# Shaping an antibody Fv against a KOW domain protein

An arginine near the end of the target chain, held by acidic side chains of the starting antibody, is the landmark of this site. The target is a KOW domain-containing protein from a marine sediment metagenome, and its sequence may represent just one domain.

Target: MLEIAPASEFKLRPGMLVLGKVNHTQVPGKISRITRGEVVVDFSGTGYGFTKAMRRRNLQVVLTRKARII

Starting Fv: VH: EVKLEESGGGLVQPGGSMKLSCAASGFTFSDASMDWVRQSPEKGLEWVAEITSKSKNYATNYAESVKGRFTISRDDSRSVVYLQMNNLKPEDTGIYYCTGRSFLYWGQGTTLTVSS VL: DIVLTQSPASLAVSLGQRATISCRASESLSYKSVLALNWFQQKAGQPPKFLIYAALFLESGVPARFSGSGSGTDFSLIIHPVEEDDTAVYFCQQIYSVILTFGGGTKLEIK

Predicted starting complex, target first:
Amino acid sequence: MLEIAPASEFKLRPGMLVLGKVNHTQVPGKISRITRGEVVVDFSGTGYGFTKAMRRRNLQVVLTRKARII
Amino acid sequence: EVKLEESGGGLVQPGGSMKLSCAASGFTFSDASMDWVRQSPEKGLEWVAEITSKSKNYATNYAESVKGRFTISRDDSRSVVYLQMNNLKPEDTGIYYCTGRSFLYWGQGTTLTVSS
Amino acid sequence: DIVLTQSPASLAVSLGQRATISCRASESLSYKSVLALNWFQQKAGQPPKFLIYAALFLESGVPARFSGSGSGTDFSLIIHPVEEDDTAVYFCQQIYSVILTFGGGTKLEIK
């Protein structure tokens, strides 16, 4: 079973699956790169055709309930 | 370079026992969940068992077909995962893969044959 | 257990054309907008190789001619253009349940 947790609790890296808050909804995306203050997330393939720099507080990571990171 | 290497397969009679080992290197073993997946021509790929990391208290899960007969375990100091298989049945025959970090890494497999 | 039904069981596709492989789940794999479905490629004599996670996202190093789509219970793996190196069996896998399951596989051959 999947689990969602705040991204601030984890070391983030490119390729990780996250949920980003976009227009009051949570949208899945893939981390493309990480800068000092922001996480660049690629939402392509989800109905949103863009990449967006986001703050960690607006991201959640996706886990299996037994701590697998997708 | 990540490497997973299974060992311990072979020929065994129905009702017998066998223990598989998987030696891991090239990644932080203690942070990763580890799984066993088997493959046969008749049933394809079947997930068998999972053991989580130390931080998740080494929780285990099993496929219904093996529950009560198989035990997954790990030794983080040696970076090894094990599968103890008891009361083996012909339907347990197949190639057994060790896989790690949410199925990202796979070994080459070890073959188990359960036959009279 | 969640049953994954792949179709077709096998297909032959001409070099450079499109291959479409279907995976249908016996119950929804959607969890908070995340699709708990992965795709794997297995070439003869090799273990499975991770291709696509969460139905939509390519694993690092996977060529862009692979793509995934779907929602709820219906999922597709699309290969376009097909190359000779794509001869393999393709498996879907669900990770929605604690009890993980795979599809029966789809064999792709290049004509």
């Amino acid at each position: 079973m999947l689990e969602i947790a705040p991204a601030s609790e984890f070391k983030l890296r490119p390729g990780m699956l996250v949920l980003g808050k976009v227009n009051h909804t949570q949208v899945p995306g893939k981390i493309s790169r990480i800068t000092r203050g922001e996480v660049v997330v690629d939402f392509s393939g989800t109905g949103y055709g863009f990449t967006k720099a986001m703050r960690r507080r607006n991201l959640q990571v996706v886990l299996t309930r037994k701590a697998r990171i997708i | 370079e990540v490497k997973l290497e299974e060992s311990g397969g072979g020929l065994v009679q129905p009702g017998g026992s066998m223990k598989l080992s998987c030696a891991a290197s090239g990644f932080t073993f203690s942070d990763a969940s580890m799984d066993w997946v088997r493959q046969s021509p008749e049933k394809g790929l079947e997930w068998v068992a999972e053991i989580t990391s130390k931080s998740k208290n080494y929780a285990t899960n099993y496929a219904e077909s093996v529950k009560g007969r198989f035990t997954i375990s790990r030794d983080d100091s040696r970076s090894v995962v094990y599968l103890q298989m008891n009361n083996l049945k012909p339907e347990d025959t197949g190639i057994y893969y060790c896989t790690g970090r949410s199925f990202l890494y796979w070994g080459q497999g070890t073959t188990l044959t359960v036959s009279s | 257990d969640i049953v994954l039904t792949q179709s077709p069981a096998s297909l032959a596709v001409s070099l450079g054309q499109r291959a479409t492989i279907s995976c249908r789940a016996s119950e929804s794999l959607s969890y908070k907008s995340v699709l708990a479905l992965n795709w794997f490629q297995q070439k003869a004599g090799q273990p499975p190789k991770f291709l696509i996670y969460a139905a939509l996202f390519l694993e690092s190093g996977v060529p862009a001619r692979f793509s995934g789509s779907g929602s709820g219970t219906d999922f597709s793996l699309i290969i376009h253009p097909v190359e000779e190196d794509d001869t393999a069996v393709y498996f879907c896998q669900q990770i929605y349940s604690v009890i993980l399951t795979f599809g029966g596989g789809t064999k792709l051959e290049i004509k």

All structures and outcomes here are computed, with each effect based on a model's assessment of the interface and none measured. HC and LC mark the antibody's heavy and light chains, each numbered sequentially; residues without a prefix are the target's.

Initially, HC D35 and HC E50 pair with that arginine, R68, while the LC covers L2, L17 and K30. Each candidate is compared with the reference, the best design so far, and its mutations carry forward only if it ranks higher.

## HC E50D, LC Y31L, LC Y53E

HC E50 pairs with R68, LC Y31 rests against L2 and I4, and the framework residue LC Y53 touches G15, L17, K30 and I70. What follows from shortening the acid and replacing both tyrosines?

The candidate ranks higher and becomes the reference. LC E53 forms salt bridges with K30 and R68, HC D50 with R65 and K66, and LC L31 keeps the tyrosine's partners. Better charge matching on this basic surface is a plausible reason.

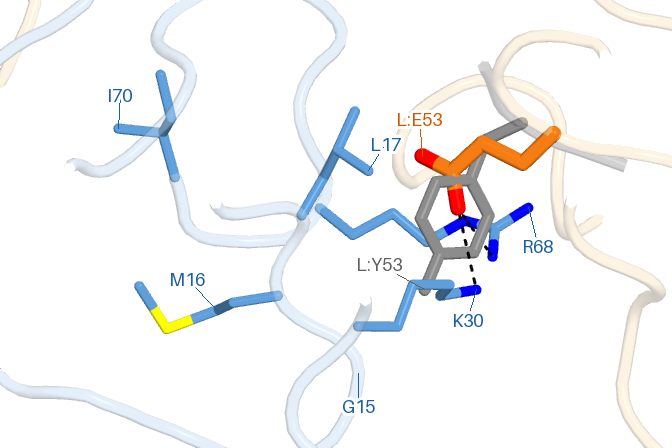
LC Y53E near L17, K30 and R68, with the old side chain gray, the new one orange and target residues blue. In every panel, a dashed line is a polar contact in that particular model; only those that persist from model to model count as bonds in the text.

## HC D50Y, HC S102T, LC L56K

HC D50 pairs with R65 and K66, HC S102 hydrogen-bonds to the K66 backbone, and LC L56 touches G45. How does the interface take one acid fewer and one base more?

It deteriorates in the model. HC T102 and LC K56 keep their predecessors' contacts, but HC Y50 only leans on R65. The more positive charge may suit this target poorly.

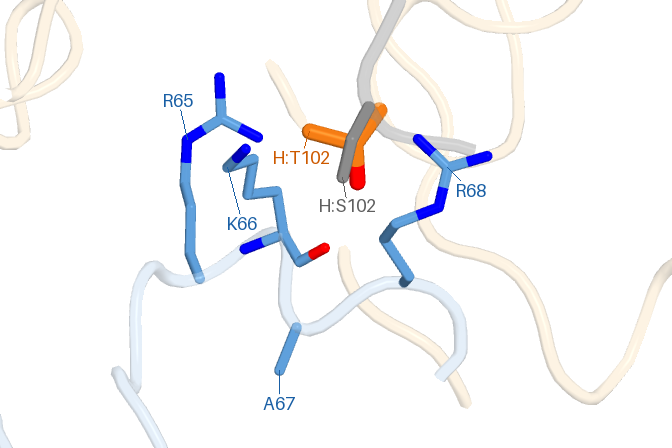
HC S102T beside R65, K66, A67 and R68.

## HC S33D, HC D50Y, HC K56R, LC L31Y

HC S33 grazes R65, HC D50 bridges to R65 and K66, HC K56 has no stable partner, and LC L31 touches L2 and I4. How does HC D50Y fare in this company?

The modelled interface improves, and all four mutations are kept. The pose shifts: HC D33 and HC Y50 flank R65, HC R56 pairs with E3, and LC Y31 also reaches M1. The added acid may offset the lost one, so the tyrosine's value seems to depend on context.

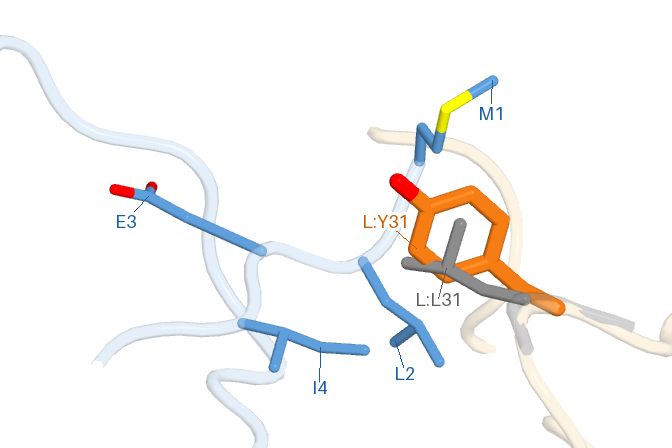
LC L31Y beside M1, L2, E3 and I4.

## LC S33N, LC Y96L, LC V98F

LC S33 and LC Y96 hydrogen-bond to the backbones of Q26 and M1 respectively, and LC V98 touches K66. What happens when bulk moves along CDR-L3?

This is predicted to improve binding, and the candidate becomes the reference. LC F98 lies against M1 to E3 and T64 to K66, LC L96 bonds backbone to backbone with L2, and LC N33 retains Q26. HC D31 gains a salt bridge with R13, while HC R56 loses E3. The ring plausibly ties two target segments together, though no mutation is tested alone.

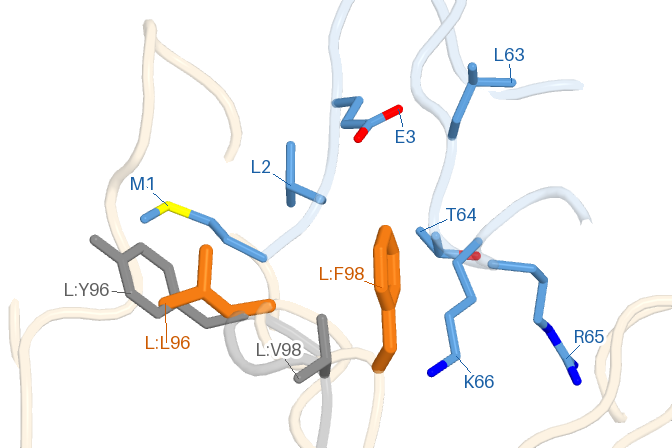
LC V98F and LC Y96L amid M1 to E3 and L63 to K66.

## HC D33Y, HC Y50L, HC R56H, LC E59S

HC D33, HC Y50 and HC R56 surround R65, while LC E59 pairs with K30. Can largely uncharged side chains do their jobs?

The candidate ranks far lower. HC Y33 still touches R65, but both acids' salt bridges disappear and the other replacements make little contact. Losing charge pairs in both chains probably contributes.

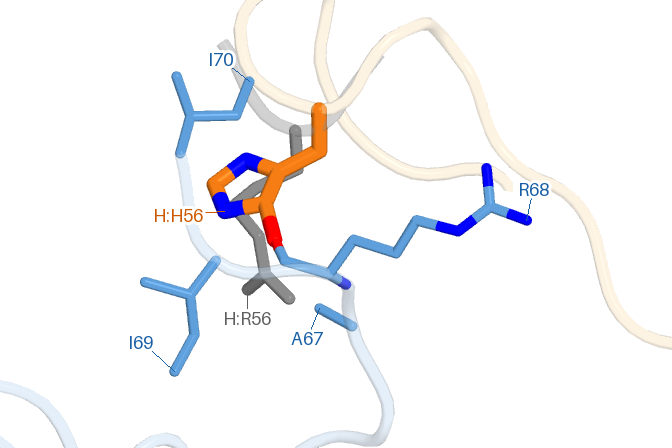
HC R56H near A67 to I70, with the old binder overlaid on the new pose.

## HC Y50K, HC R56Y, LC I95L

HC Y50 and HC R56 hydrogen-bond to the backbones of K66 and R65, and LC I95 touches T64. What if the ring and the positive charge trade places?

The modelled interaction gets much weaker. HC Y56 finds L63 and K66 and LC L95 adds M1 and L2, but HC K50 has no lasting partner and HC D33 loses R65. Lysine may be repelled by this basic stretch.

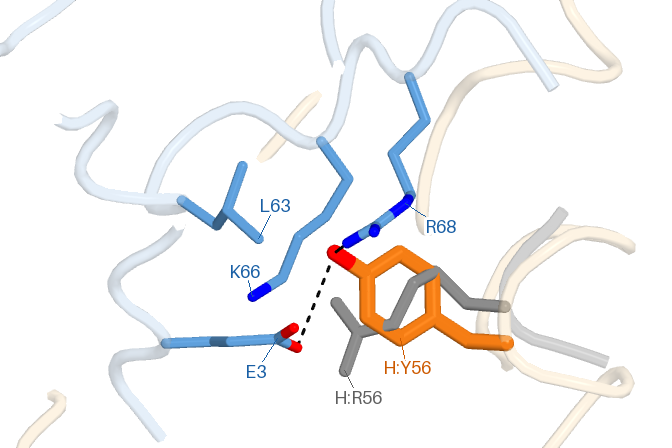
HC R56Y near E3, L63, K66 and R68, with the old binder overlaid.

## HC Y50E, HC R56K, LC F98D

HC Y50, HC R56 and LC F98 all contact R65, and the phenylalanine also covers the N-terminus. Do acids suit this spot as well as rings?

The change is expected to hurt greatly. HC E50 pairs with R65 as HC D33 loses that bridge, HC K56 keeps only A67, and LC D98 merely hydrogen-bonds to M1. Charge apparently cannot replace the broad aromatic contact.

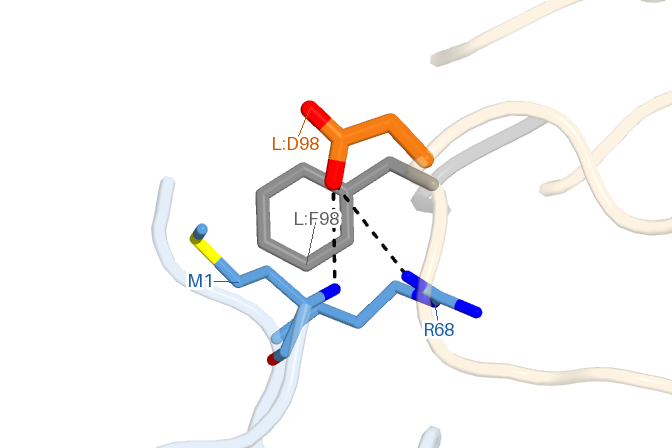
LC F98D with M1 and R68, the old binder overlaid.

## HC Y50H, HC R56L, LC F57W, LC S97A

HC Y50 and HC R56 hold R65 to A67, LC F57 covers P28 to K30, F43 and T46, and LC S97 skims M1. What does resizing the rings do?

The modelled interface deteriorates sharply. In a shifted pose, LC W57 adds L17 and G45 but loses F43, and HC H50 hydrogen-bonds to R65. HC L56 loses its grip and HC D31 leaves R13, which may outweigh those gains.

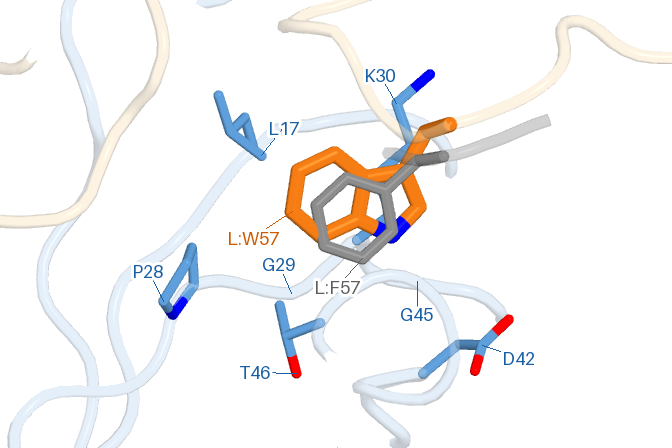
LC F57W against L17, P28 to K30, G45 and T46.

## HC Y58F, LC A36H, LC F57L, LC I95G

HC Y58 brushes R68 and LC A36 brushes L2, while LC F57 covers the P28 patch and LC I95 meets T64. Where does trimming three side chains and enlarging one lead?

The candidate ranks lower. LC H36 reaches L2, but LC L57 loses F43 and T46, and LC G95 scarcely meets T64. Reduced nonpolar contact is the likely cost.

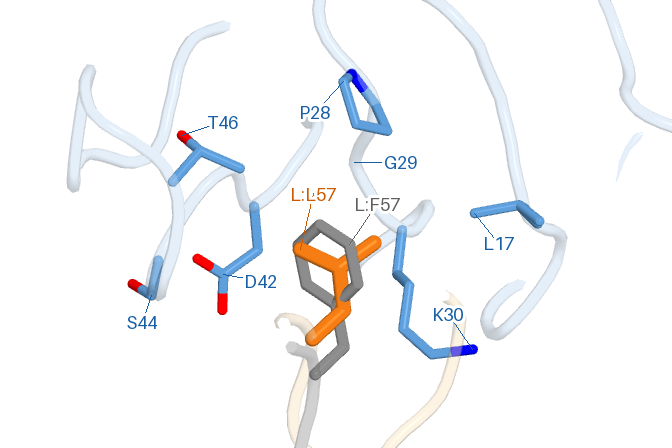
LC F57L near P28 to K30 and T46.

## LC A54L, LC I95V, LC F98I

LC A54 touches L17, LC I95 touches T64, and LC F98 spans the segments around L2 and R65. Are these hydrophobic residues interchangeable?

The swaps are predicted to impair binding severely. LC L54 adds T64, but LC V95 and LC I98 only graze the N-terminus. Shape seems to matter as well as hydrophobicity.

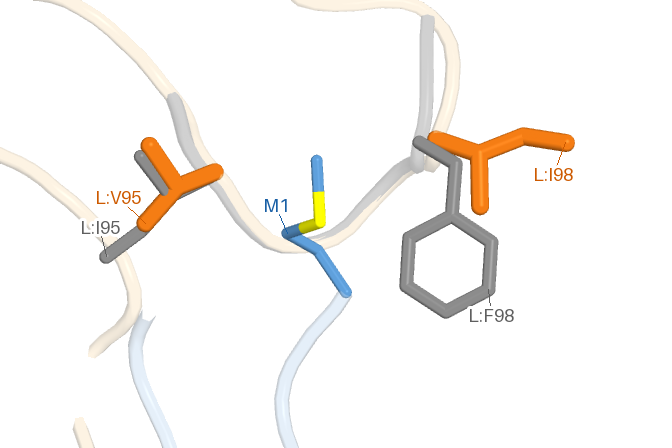
LC F98I and LC I95V near M1, with the old binder overlaid.

## HC Y50F, HC A59V, HC F103E

HC Y50 bonds to the K66 backbone, HC A59 sits against A67 and R68, and HC F103 skims R65. What comes of removing a hydroxyl, enlarging the alanine and adding an acid?

The modelled interaction gets weaker. The pose shifts, HC F50 and HC E103 hardly reach R65, and HC V59 loses contact. The missing hydrogen bond or crowding by valine could be responsible.

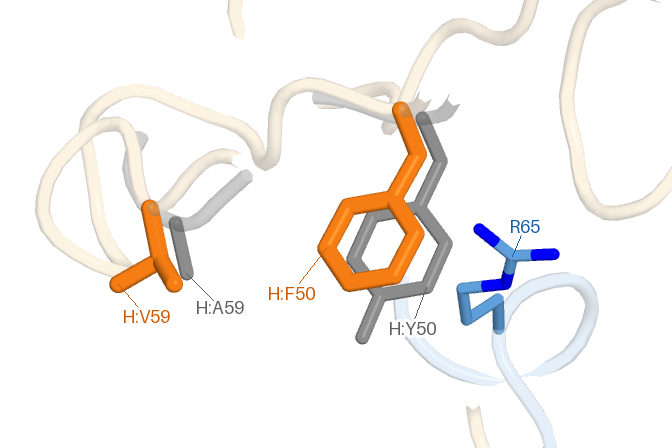
HC Y50F and HC A59V with R65, the old binder overlaid.

## HC R56W, LC K32V, LC F98H

HC R56 holds R65 and A67, LC K32 brushes I4 and L19, and LC F98 links the N-terminus to T64 through K66. How do two different rings and a valine fit?

This candidate ranks far lower. HC W56 finds F10 and L63, and LC V32 settles against I4 and L19, but LC H98 only hydrogen-bonds to M1. A smaller, polar ring seems a poor substitute for phenylalanine.

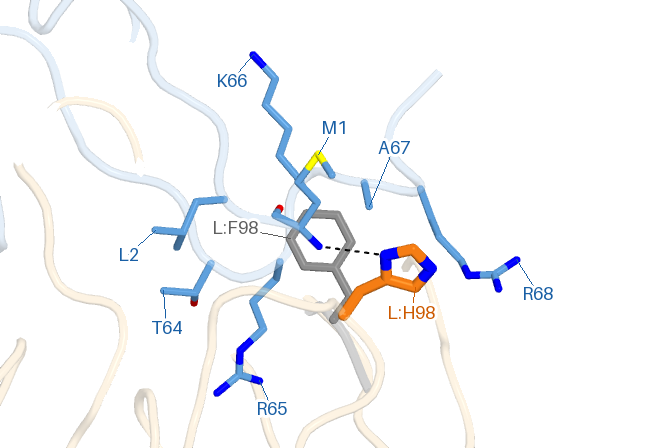
LC F98H with M1, L2 and T64 to R68.

## HC Y50E, LC L56S, LC L96Y, LC F98V

HC Y50 touches R65 and K66, LC L56 touches G45, and LC L96 and LC F98 clasp M1 and L2. What does the original CDR-L3 do alongside two polar substitutions?

The modelled interface deteriorates greatly. HC E50 pairs with R65 and LC S56 bonds to G45, but LC Y96 and LC V98 make only glancing contact. HC R56 also approaches the like-charged R68. Losing the N-terminal clasp probably contributes.

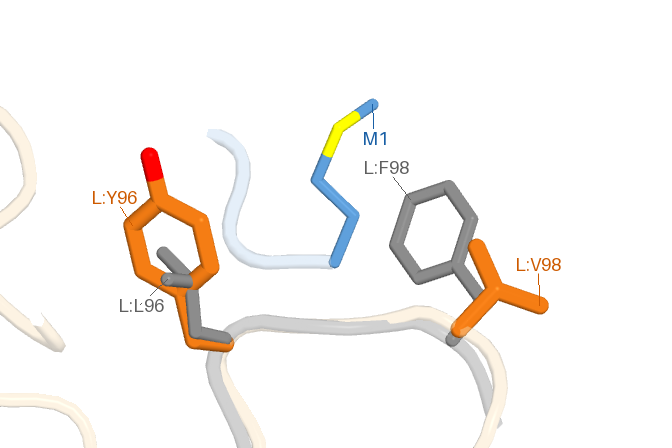
LC F98V and LC L96Y near M1, with the old binder overlaid.

## HC F103I, LC E53M, LC A54L

HC F103 skims R65, LC E53 pairs with K30, and LC A54 touches L17. How does a more hydrophobic surface fare beside L17?

It is expected to hurt badly. LC L54 adds V62, but LC M53 abandons K30 and HC I103 has no stable contact. The lost salt bridge is one suspect, and bulk at LC 54 is another.

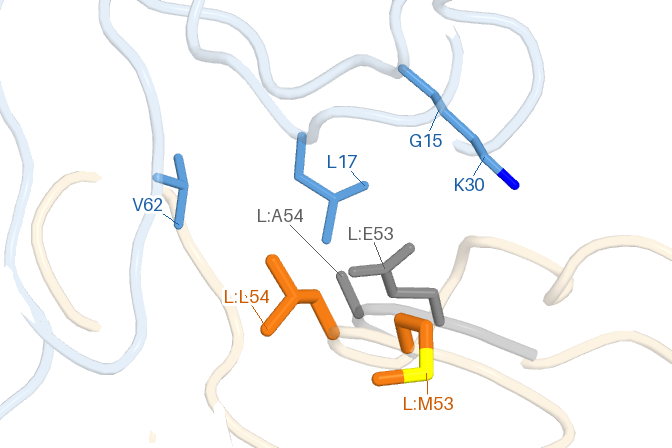
LC E53M and LC A54L near L17, K30 and V62.

## HC D31G, HC R56A, HC Y58F

HC D31 pairs with K11 and R13, HC R56 holds R65 and A67, and HC Y58 brushes R68. What happens without their polar groups?

The candidate ranks lower. HC G31 and HC A56 just graze R68, HC F58 makes no lasting contact, and HC Y50 loses its bond to K66. These polar contacts probably help position the HC.

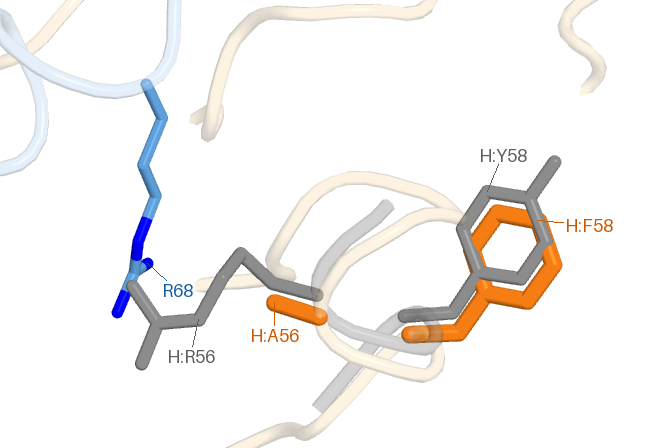
HC R56A and HC Y58F with R68, the old binder overlaid.

## HC D33S, HC Y50E, HC R101Q

HC D33 and HC Y50 share R65, and HC R101 lies loosely by R13. Does it matter which position supplies the acid?

The change is predicted to impair binding. HC E50 pairs with R65, but HC S33 and HC Q101 have no stable partners, and the bond to K66 is gone. An acid and a tyrosine together seem to hold this segment better than glutamate in the tyrosine's place.

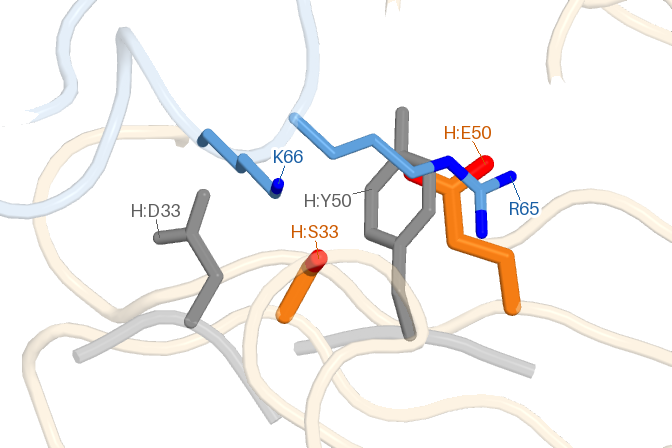
HC Y50E and HC D33S beside R65 and K66.

## HC D35H, LC N33H, LC L96F

HC D35 pairs with R65, while LC N33 and LC L96 bond to the backbones of Q26 and L2. Can rings take over these positions?

The modelled interaction becomes much weaker. All three bonds vanish, leaving faint contact at most. The rings may be too bulky, and histidine lacks the negative charge that suits R65.

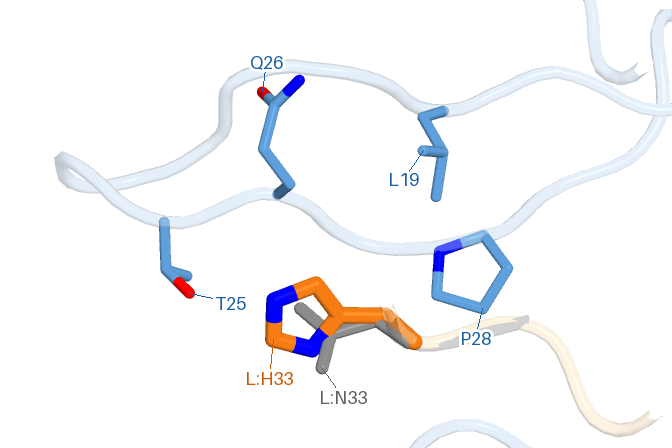
LC N33H near L19, T25, Q26 and P28.

## HC Y50I, HC Y58Q, LC L56I, LC F57L

HC Y50 holds R65 and K66, HC Y58 brushes R68, LC L56 touches G45, and LC F57 covers the P28 patch. What results from removing three rings and reshaping the leucine?

The candidate ranks far lower. LC I56 adds T46, but LC L57 loses F43 and T46, and HC I50 keeps R65 without bonding to K66. Aliphatic side chains apparently cannot match the rings' reach.

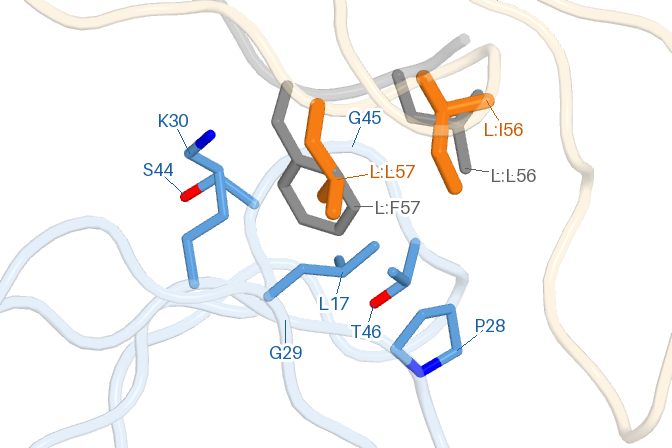
LC F57L and LC L56I near P28 to K30, G45 and T46.

## What this target wants from a binder

The best design is the fourth candidate, carrying HC S33D, HC E50Y, HC K56R, LC S33N, LC Y53E, LC Y96L and LC V98F. It ranks far higher than the start, and its predicted interface is moderately confident.

Final Fv: VH: EVKLEESGGGLVQPGGSMKLSCAASGFTFSDADMDWVRQSPEKGLEWVAYITSKSRNYATNYAESVKGRFTISRDDSRSVVYLQMNNLKPEDTGIYYCTGRSFLYWGQGTTLTVSS VL: DIVLTQSPASLAVSLGQRATISCRASESLSYKNVLALNWFQQKAGQPPKFLIEAALFLESGVPARFSGSGSGTDFSLIIHPVEEDDTAVYFCQQILSFILTFGGGTKLEIK

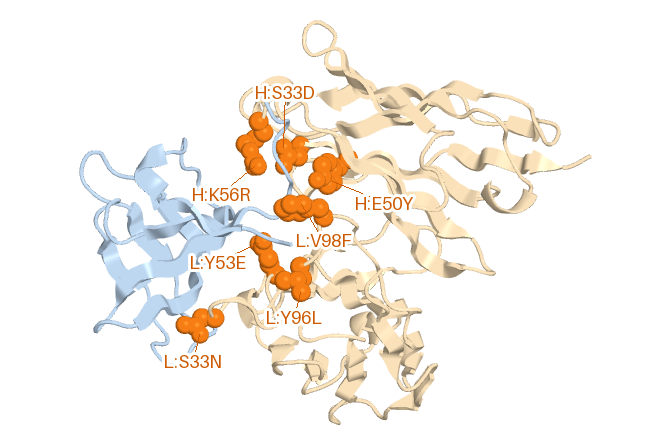
The final complex, with the target pale blue, the binder pale orange and side chains that differ from the start as orange spheres.

Mutations always come in groups here, so each position's role is an inference. The predictions favor acids facing the target's basic residues: HC D33 and HC D35 at R65, which takes over from R68 as the hub, HC D31 at K11 and R13, and LC E53 and LC E59 at K30. They also favor tyrosine at HC 50 and arginine at HC 56, which hydrogen-bond to the backbone of R65 and K66.

For nonpolar contact, they favor phenylalanine at LC 98 between the N-terminus and T64 to K66, leucine at LC 96 against M1 and L2, and phenylalanine at LC 57 over P28 to K30. They argue against removing these acids, exchanging these rings, putting lysine beside R65, or enlarging the alanines at LC 54 and HC 59.